# Reading a Binder Interface on Lumazine Synthase

Pro48 is the most distinctive residue of this site. It is a rigid, nonpolar bump in a target loop, next to Gly49. Beside it, target strand residues Val51, Lys52 and Val53 offer two greasy side chains and one positive charge. On the other side runs a target helix with acidic Asp31 and Asp35, then Leu38, Thr39 and Ala42, and finally basic Arg43. A good partner must therefore match greasy, acidic and basic patches at once.

The target is bacterial 6,7-dimethyl-8-ribityllumazine synthase, an enzyme of riboflavin synthesis. Each structure and each binding outcome given here is computed, not measured in the laboratory.

Target sequence: MSTLRPTEHPLDGSGRRIGVVASRFNEAIVDRLLDGALTALARHGVAPGAVKVVRVPGAWEIPVALESLARHGRFDGLLALGAVIRGGTPHFEFVAGECARGAMEVSLRHALPVGFGVLTCDDQAQAEARAGGALGNKGDEAALAVLEMAGALERLGD

The binder is a small helical protein that meets the target with its helices 1 and 2. Each candidate carries a few changes to the incumbent, the best design so far. A candidate predicted to bind more strongly becomes the new incumbent; otherwise the incumbent stays.

Starting binder, the first incumbent: GKSPEEKMELIEDKILELVDVEDEELRKLFRELFVLYTDAAYYSGEDELYRKYYVEAVEDLEELLEEIREVLEEIAETDPEYAEYYEKFSQ

Backbone model:
Amino acid sequence: MSTLRPTEHPLDGSGRRIGVVASRFNEAIVDRLLDGALTALARHGVAPGAVKVVRVPGAWEIPVALESLARHGRFDGLLALGAVIRGGTPHFEFVAGECARGAMEVSLRHALPVGFGVLTCDDQAQAEARAGGALGNKGDEAALAVLEMAGALERLGD
Amino acid sequence: GKSPEEKMELIEDKILELVDVEDEELRKLFRELFVLYTDAAYYSGEDELYRKYYVEAVEDLEELLEEIREVLEEIAETDPEYAEYYEKFSQ
């Protein structure tokens, strides 16, 4: 039995409002994630004027920005875009872990889809591969997941 | 002249015309245009205290559109696939 069939919930972004938090650390990589996300949103009908982009210093700051957007905006979904590349200390694991934990907490607290396009990679090459390279674009993928979940949650509230 | 709101509608159309360009310089400019547009659009419903800011933001967007048009014109001279982009973008 194949599970590769399209979902029952089309990726329709028309009428959706999307908030995006994009960190500046590893900016070249994060800019490619942002390009993928904005492109995916526009291709699926999200009006550019219905998108809000906020830049933050690094992945550590992403959760508080997401929480602020969730409280103050009328968004149908949020995106977290960033890149954390492993150094020689456990600092990487704390930053990446708390970023992911914080993003999930925002999503559950507000019943609001948060697409997680934060790369947590061992080196630059791994990150580049997932930011528009051979393994696709995680920003694009996160945007599509948000659009699918916005539709799914809307139907669940029917 | 067009109102700032009418200009914003045109600018939105120009963003959408660039969604699929592959030229690296144009990808960077597309992202810059999109982000600046979202900043301006987010404040379009603010009170009159922000009206001057909104008008200035629209003027900044128009300057970026002209930069994009110039890049498209240059690429179109040697790449016929971009001649179509340039013709439509210049309308």

## The Pro48 bump and its greasy surroundings

What happens when three changes are made in binder helix 2: phenylalanine 34 to glycine, valine 35 to methionine and tyrosine 42 to phenylalanine?

Prediction: the candidate is expected to be a much weaker binder, and the incumbent stays. In the incumbent, binder Phe34 lies against target Leu38, Pro48 and Val51, while Val35 and Tyr42 make only slight contacts. The model finds no dependable placement for the candidate. A likely reason is that glycine has no side chain to cover that greasy patch.

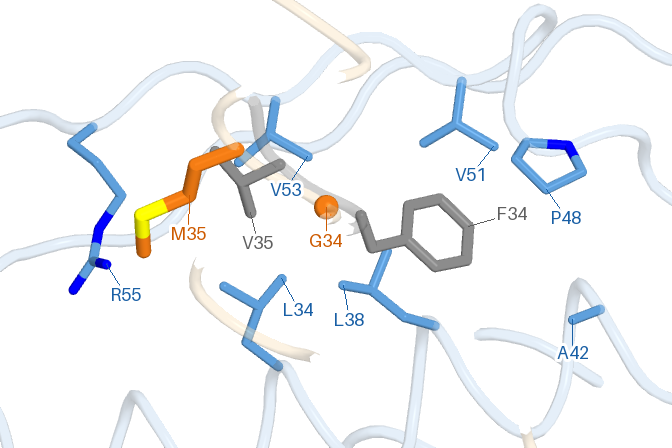
Phenylalanine 34 to glycine and valine 35 to methionine, with the old side chain gray, the new one orange and target residues blue, including Leu38, Pro48 and Val51; the variant is laid onto the earlier pose. Throughout, dashed lines are the polar contacts of just the one model drawn; the text counts only contacts that most of the models share.

What if isoleucine 15 in binder helix 1 becomes arginine, while in helix 2 arginine 27 becomes tryptophan and tyrosine 42 becomes glutamate?

Prediction: this candidate, too, is expected to be a much weaker binder, so the incumbent is kept. Binder Ile15 rests on target Pro48, and binder Arg27 forms a salt bridge with target Asp35 and a hydrogen bond to Thr39. Tyr42 only grazes Lys52. No reliable new pose emerges. Tryptophan has no charge to pair with Asp35, which may be part of the cost.

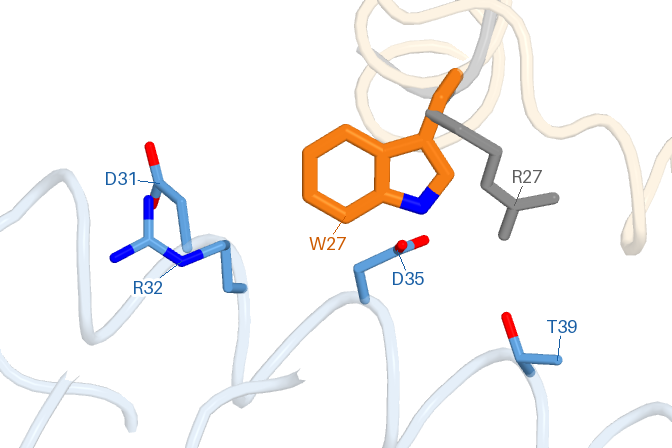
Arginine 27 to tryptophan, laid onto the earlier pose, near target Asp31, Arg32, Asp35 and Thr39.

How does the binder fare with glutamate 12 to valine and leucine 16 to phenylalanine in helix 1, plus arginine 31 to histidine in helix 2?

Prediction: a much weaker binder is expected, and the incumbent remains. Binder Glu12 and Leu16 both sit against target Pro48, and Glu12 also hydrogen-bonds to the backbone of Gly49. Binder Arg31 lies along target Asp31, Leu34 and Asp35, with a salt bridge to Asp31. The candidate has no trustworthy pose. Histidine usually carries less positive charge than arginine, so it probably suits this acidic patch less well.

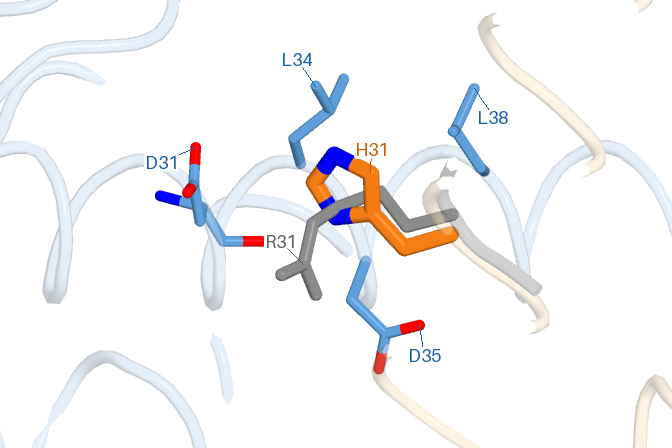
Arginine 31 to histidine, near target Asp31, Leu34, Asp35 and Leu38.

Does the interface tolerate leucine 16 to methionine in helix 1, together with phenylalanine 34 to glutamine and tyrosine 43 to arginine in helix 2?

Prediction: the incumbent stays, because this candidate is expected to be a much weaker binder. Leu16 touches target Pro48, and Phe34 covers target Leu38, Pro48 and Val51; Tyr43 has no steady contact to lose. Again the model cannot place the changed binder with confidence. Polar glutamine is probably a poor match for the greasy patch under position 34, though the three changes cannot be separated.

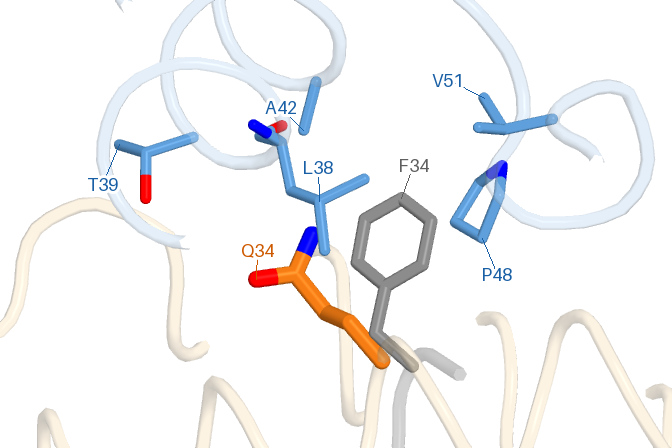
Phenylalanine 34 to glutamine, near target Leu38, Thr39, Ala42, Pro48 and Val51.

## The Arg43 corner

What follows from valine 19 to serine at the end of helix 1, aspartate 20 to glutamine in the next loop, and tyrosine 37 to phenylalanine in helix 2?

Prediction: the candidate is expected to be a much weaker binder, leaving the incumbent in place. Binder Val19 rests against target Arg43, and Asp20 forms a salt bridge with it. In the candidate, the backbone of Ser19 hydrogen-bonds to Arg43, but Gln20 makes only a slight contact. Phe37 keeps Tyr37's contacts with target Pro48 and Gly49. Elsewhere, binder Arg31 loses its salt bridge with Asp31, and Arg27 comes close to the like-charged Arg43. The lost charge pairing is a plausible cause.

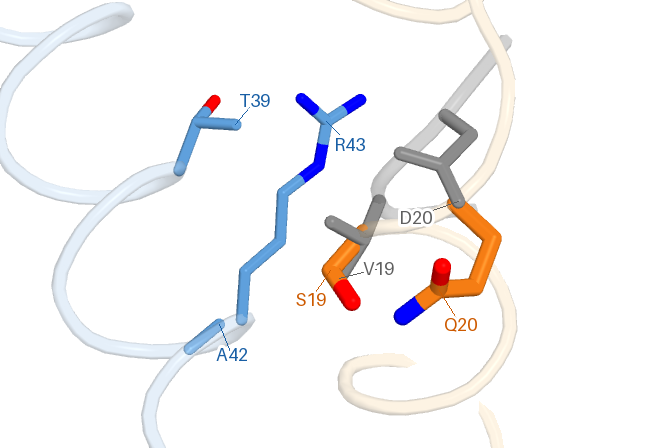
Valine 19 to serine and aspartate 20 to glutamine, near target Thr39, Ala42 and Arg43.

## Between the strand and the acidic helix

In helix 2, can the binder accept arginine 31 to histidine, threonine 38 to tryptophan and aspartate 39 to tyrosine?

Prediction: it is expected to be a much weaker binder with these changes, and the incumbent holds. Arg31 pairs with target Asp31, Thr38 rests on target Val51, and Asp39 has no steady contact. The candidate's pose is too uncertain to show what replaces them. Tryptophan is far larger than threonine, so crowding near Val51 is possible, but the changes came together.

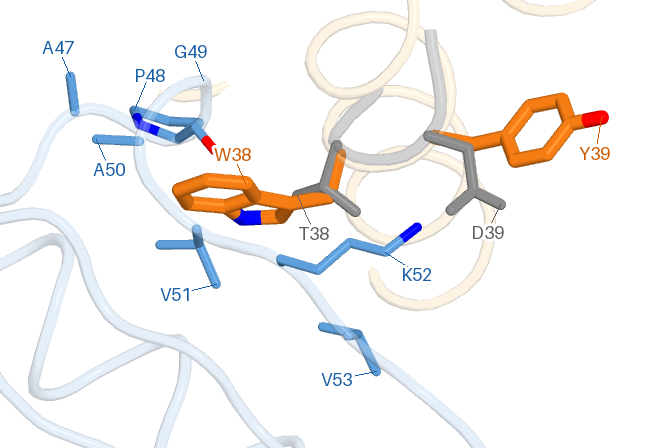
Threonine 38 to tryptophan and aspartate 39 to tyrosine, laid onto the earlier pose, near target residues Ala47 to Val53.

What do arginine 27 to histidine, tyrosine 42 to valine and tyrosine 43 to phenylalanine do, all in helix 2?

Prediction: a much weaker binder is again expected, so the incumbent does not change. Arg27 had a salt bridge with target Asp35 and a hydrogen bond to Thr39; His27 only rests against Thr39. Val42 loses a slight contact with target Lys52, while position 43 has no steady contact before or after. Arg31 gains a hydrogen bond to the backbone of Asp31. Losing the charge pair with Asp35 probably matters, whatever the other changes add.

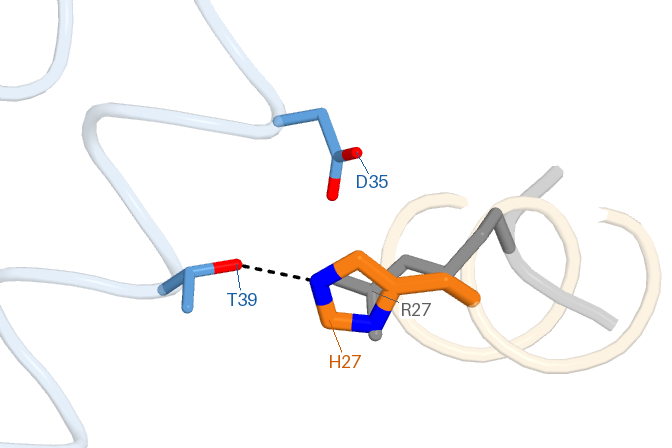
Arginine 27 to histidine, near target Asp35 and Thr39.

How well can helix 2 absorb arginine 31 to asparagine, phenylalanine 34 to valine and threonine 38 to tyrosine?

Prediction: the result is expected to be a much weaker binder, and the incumbent is retained. The pose shifts. Asn31 leaves the acidic patch for target Thr39. Val34 touches Leu38, Thr39 and Ala42 but no longer Pro48 or Val51. Tyr38 reaches Leu38, Pro48 and Val51 and hydrogen-bonds to the backbone of Pro48. Meanwhile the salt bridges of Arg27 with Asp35 and Asp20 with Arg43 disappear, as does Leu16's contact with Pro48. The lost charge pairs probably outweigh the new contacts.

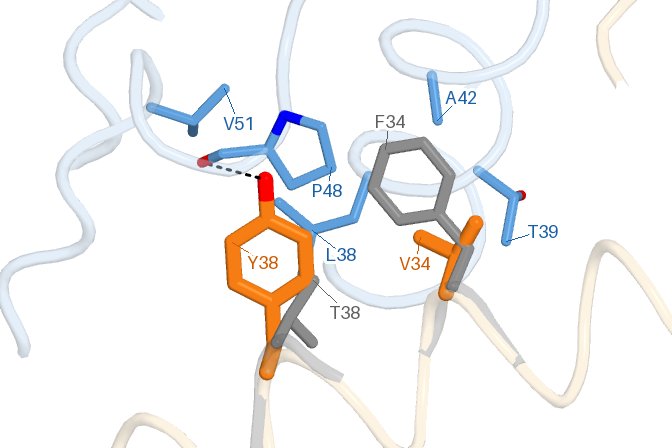
Phenylalanine 34 to valine and threonine 38 to tyrosine, with the old binder laid onto the new pose, near target Leu38, Thr39, Ala42, Pro48 and Val51.

What about aspartate 20 to glutamate in the loop, with arginine 27 to tyrosine and alanine 41 to serine in helix 2?

Prediction: this is expected to be a much weaker binder, and the incumbent keeps its place. Asp20 pairs with target Arg43, Arg27 pairs with target Asp35, and Ala41 has a slight contact with Gly49. The candidate gives no settled pose. Glutamate keeps the negative charge, whereas tyrosine lacks the positive one that Asp35 favors, so the change at 27 is the easier one to suspect. Nothing here isolates it.

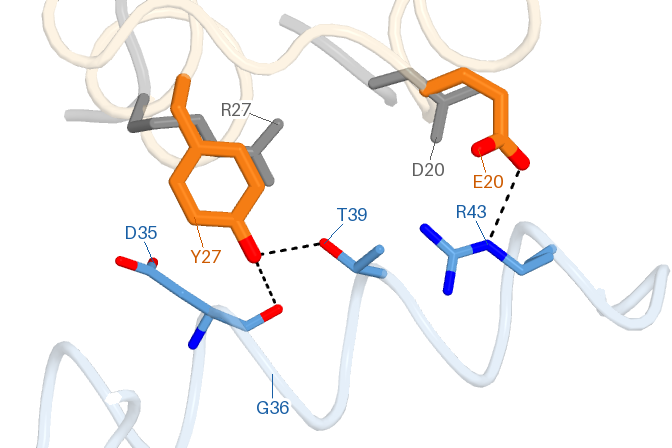
Arginine 27 to tyrosine and aspartate 20 to glutamate, near target Asp35, Gly36, Thr39 and Arg43.

## Facing Val51 and Leu38

Where do isoleucine 11 to leucine in helix 1, threonine 38 to glycine in helix 2 and tyrosine 54 to phenylalanine in helix 3 lead?

Prediction: the candidate is expected to be a stronger binder and becomes the new incumbent, carrying all three changes forward. Thr38 rested on target Val51; Gly38 has only light contact with Pro48, Gly49 and Val51. Positions 11 and 54 have no steady target contact before or after. The contacts do not explain the gain, and the credit cannot be assigned to one change.

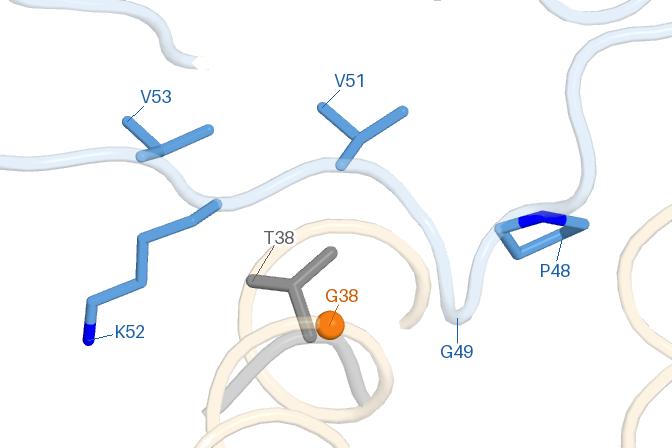
Threonine 38 to glycine, near target Pro48, Gly49, Val51, Lys52 and Val53.

From this incumbent, what do arginine 27 to tyrosine, phenylalanine 34 to methionine and tyrosine 43 to leucine do in helix 2?

Prediction: they are expected to make a much weaker binder, so the incumbent stands. Arg27 still pairs with target Asp35, Phe34 still covers Leu38, Pro48 and Val51, and Tyr43 now grazes Lys52. No dependable pose is found for the candidate. Methionine is nonpolar but not aromatic, and tyrosine is uncharged; the loss of Arg27's charge is a likely contributor.

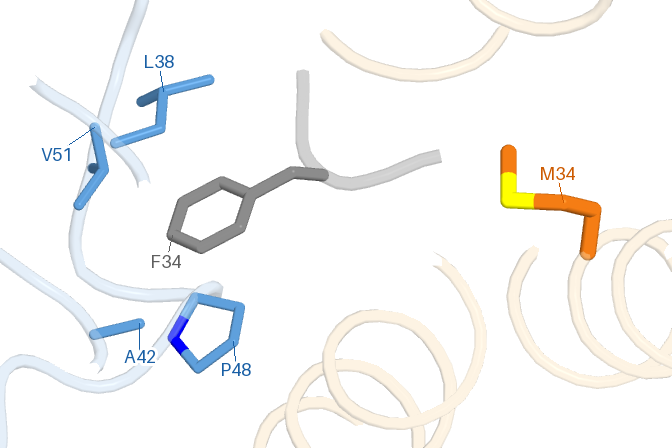
Phenylalanine 34 to methionine, laid onto the earlier pose, near target Leu38, Ala42, Pro48 and Val51.

Can leucine 16 to glutamine and valine 19 to alanine in helix 1 be combined with phenylalanine 34 to tyrosine in helix 2?

Prediction: the combination is expected to be a much weaker binder, and the incumbent remains. Tyr34 keeps Phe34's contacts and adds a hydrogen bond to the backbone of target Val46. Tyr43 also gains a hydrogen bond to Lys52. In helix 1, however, Gln16 has only a slight contact with Pro48, where Leu16 sat firmly, and Ala19 loses Val19's contact with Thr39. The reduced nonpolar contact in helix 1 may explain the drop.

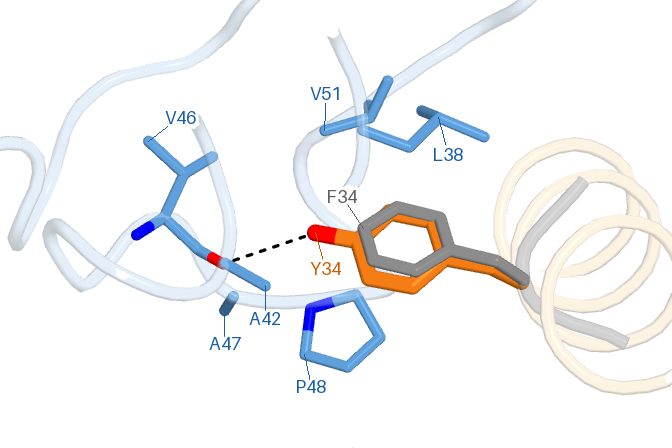
Phenylalanine 34 to tyrosine, near target Leu38, Ala42, Val46, Ala47, Pro48 and Val51.

## Pro48, Gly49 and Lys52

What is the effect of glutamate 12 to phenylalanine and leucine 16 to aspartate in helix 1, with arginine 31 to histidine in helix 2?

Prediction: a much weaker binder is expected, with no change of incumbent. Glu12 and Leu16 rest on target Pro48, and Arg31 pairs with Asp31 beside Leu34 and Asp35. The model offers no firm pose for the candidate. A charged aspartate in place of leucine is probably unwelcome against nonpolar Pro48, but the other changes may contribute.

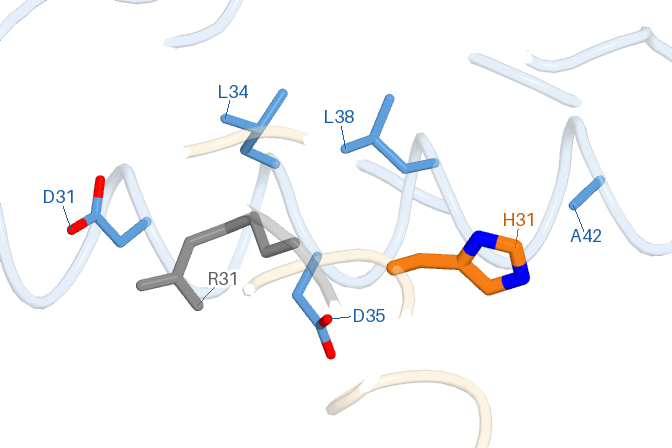
Arginine 31 to histidine, laid onto the earlier pose, near target Asp31, Leu34, Asp35, Leu38 and Ala42.

Does added bulk help, with valine 19 to isoleucine in helix 1, and phenylalanine 34 to tryptophan and glycine 38 to alanine in helix 2?

Prediction: the candidate is expected to be a much weaker binder, and the incumbent is unchanged. Yet its contacts look fuller. Ile19 touches target Thr39 and Ala42. Trp34 keeps Leu38, Pro48 and Val51, adds Ala42 and hydrogen-bonds to the backbone of Pro48. Ala38 rests on Gly49. These contacts do not explain the result.

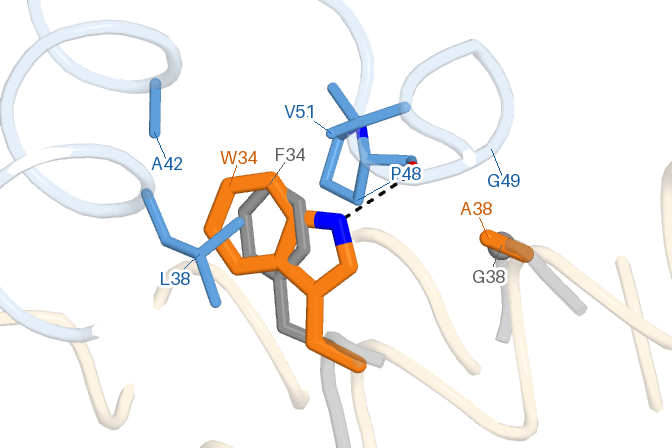
Phenylalanine 34 to tryptophan and glycine 38 to alanine, near target Leu38, Ala42, Pro48, Gly49 and Val51.

What comes of leucine 36 to alanine and alanine 41 to methionine in helix 2, plus glutamate 66 to proline in helix 3?

Prediction: this is expected to be a stronger binder, so it becomes the incumbent with all three changes. Met41 still rests on target Gly49, as Ala41 did, and positions 36 and 66 have no steady contact before or after. Elsewhere, Glu12 gains a hydrogen bond to the backbone of Gly49, and Tyr43 gains one to Lys52. These polar contacts may help, but no single change can claim the gain.

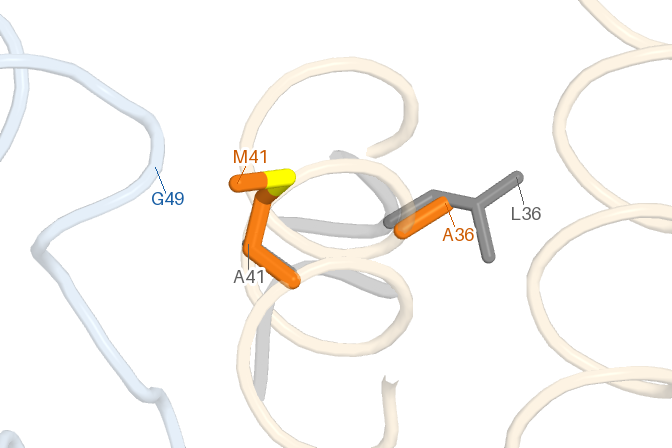
Alanine 41 to methionine and leucine 36 to alanine, near target Gly49.

## Helices 1 and 3, then the acidic patch

How does the incumbent respond to methionine 8 to lysine and leucine 18 to valine in helix 1, and valine 71 to alanine in helix 3?

Prediction: the candidate is expected to be a weaker binder, though the drop is not among the largest, and the incumbent stays. None of the three positions has a steady target contact before or after. Val19 even gains contact with target Thr39. The contacts therefore leave the loss unexplained.

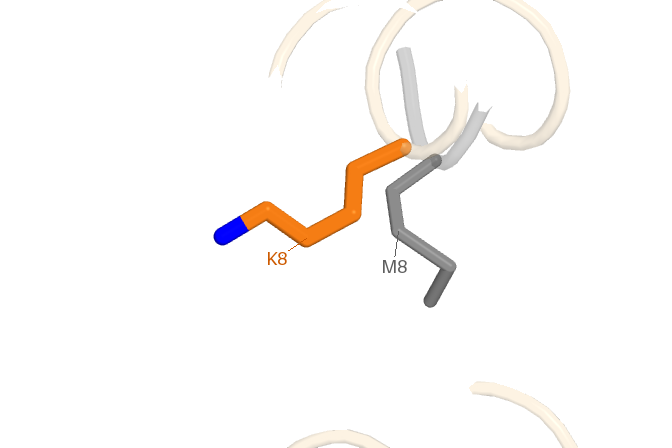
Methionine 8 to lysine, with no target residue close enough to be drawn.

What if helix 2 takes arginine 27 to alanine, arginine 31 to glycine and methionine 41 to glutamine?

Prediction: a much weaker binder is expected, and the incumbent is kept. Arg27 and Arg31 both form salt bridges with target Asp35, Arg27 also hydrogen-bonds to Thr39, and Met41 rests on Gly49. The candidate has no dependable pose. Removing two positive charges beside acidic residues is a likely reason.

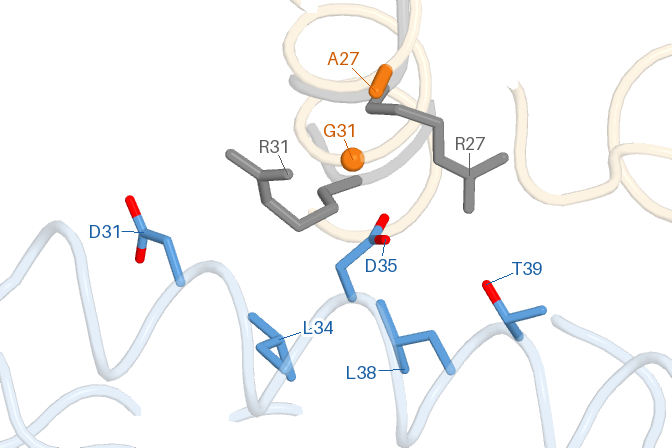
Arginine 31 to glycine and arginine 27 to alanine, laid onto the earlier pose, near target Asp31, Leu34, Asp35, Leu38 and Thr39.

## What this target wants from a binder

The overall best is the incumbent that carries leucine 11, alanine 36, glycine 38, methionine 41, phenylalanine 54 and proline 66. It is predicted to bind more strongly than the starting design.

Final binder: GKSPEEKMELLEDKILELVDVEDEELRKLFRELFVAYGDAMYYSGEDELYRKYFVEAVEDLEELLPEIREVLEEIAETDPEYAEYYEKFSQ

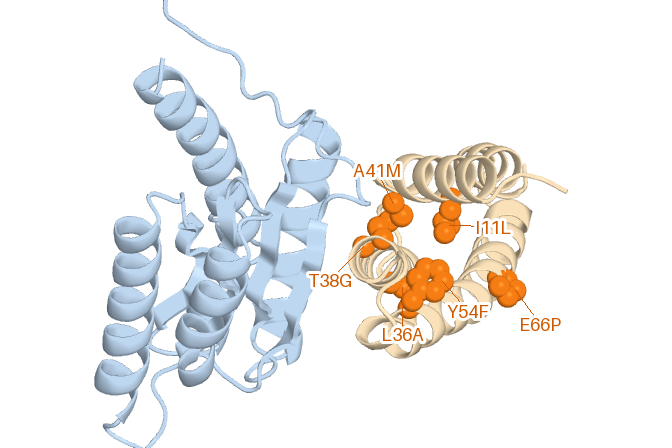
The whole final complex, with the target pale blue, the binder pale orange and the side chains that differ from the start shown as orange spheres.

The predictions favor positive charge at binder positions 27 and 31, facing target Asp31 and Asp35. Every candidate that replaces either arginine is predicted to be much weaker, though always alongside other changes. At position 20, aspartate pairs with Arg43; glutamine and glutamate both appear only in much weaker candidates.

Around Pro48, they favor keeping Ile15, Leu16 and Phe34 as nonpolar contacts, with Glu12 also reaching the Gly49 backbone. At 34, even tyrosine and tryptophan, which keep the contacts, occur in much weaker candidates, so extra contact alone is no safe guide. Tyr37 lies against Pro48 and Gly49, and phenylalanine keeps those contacts, but its own effect is unknown.

Near the strand, glycine at 38 and methionine at 41 belong to the stronger designs, while tryptophan or tyrosine at 38 accompanies large predicted losses. The final model also places Asp39, Tyr42 and Tyr43 against Lys52, a reasonable set to keep.

What to avoid, on these predictions, is giving up the arginines, putting polar or charged groups against Pro48, and assuming that positions without target contact are free to change.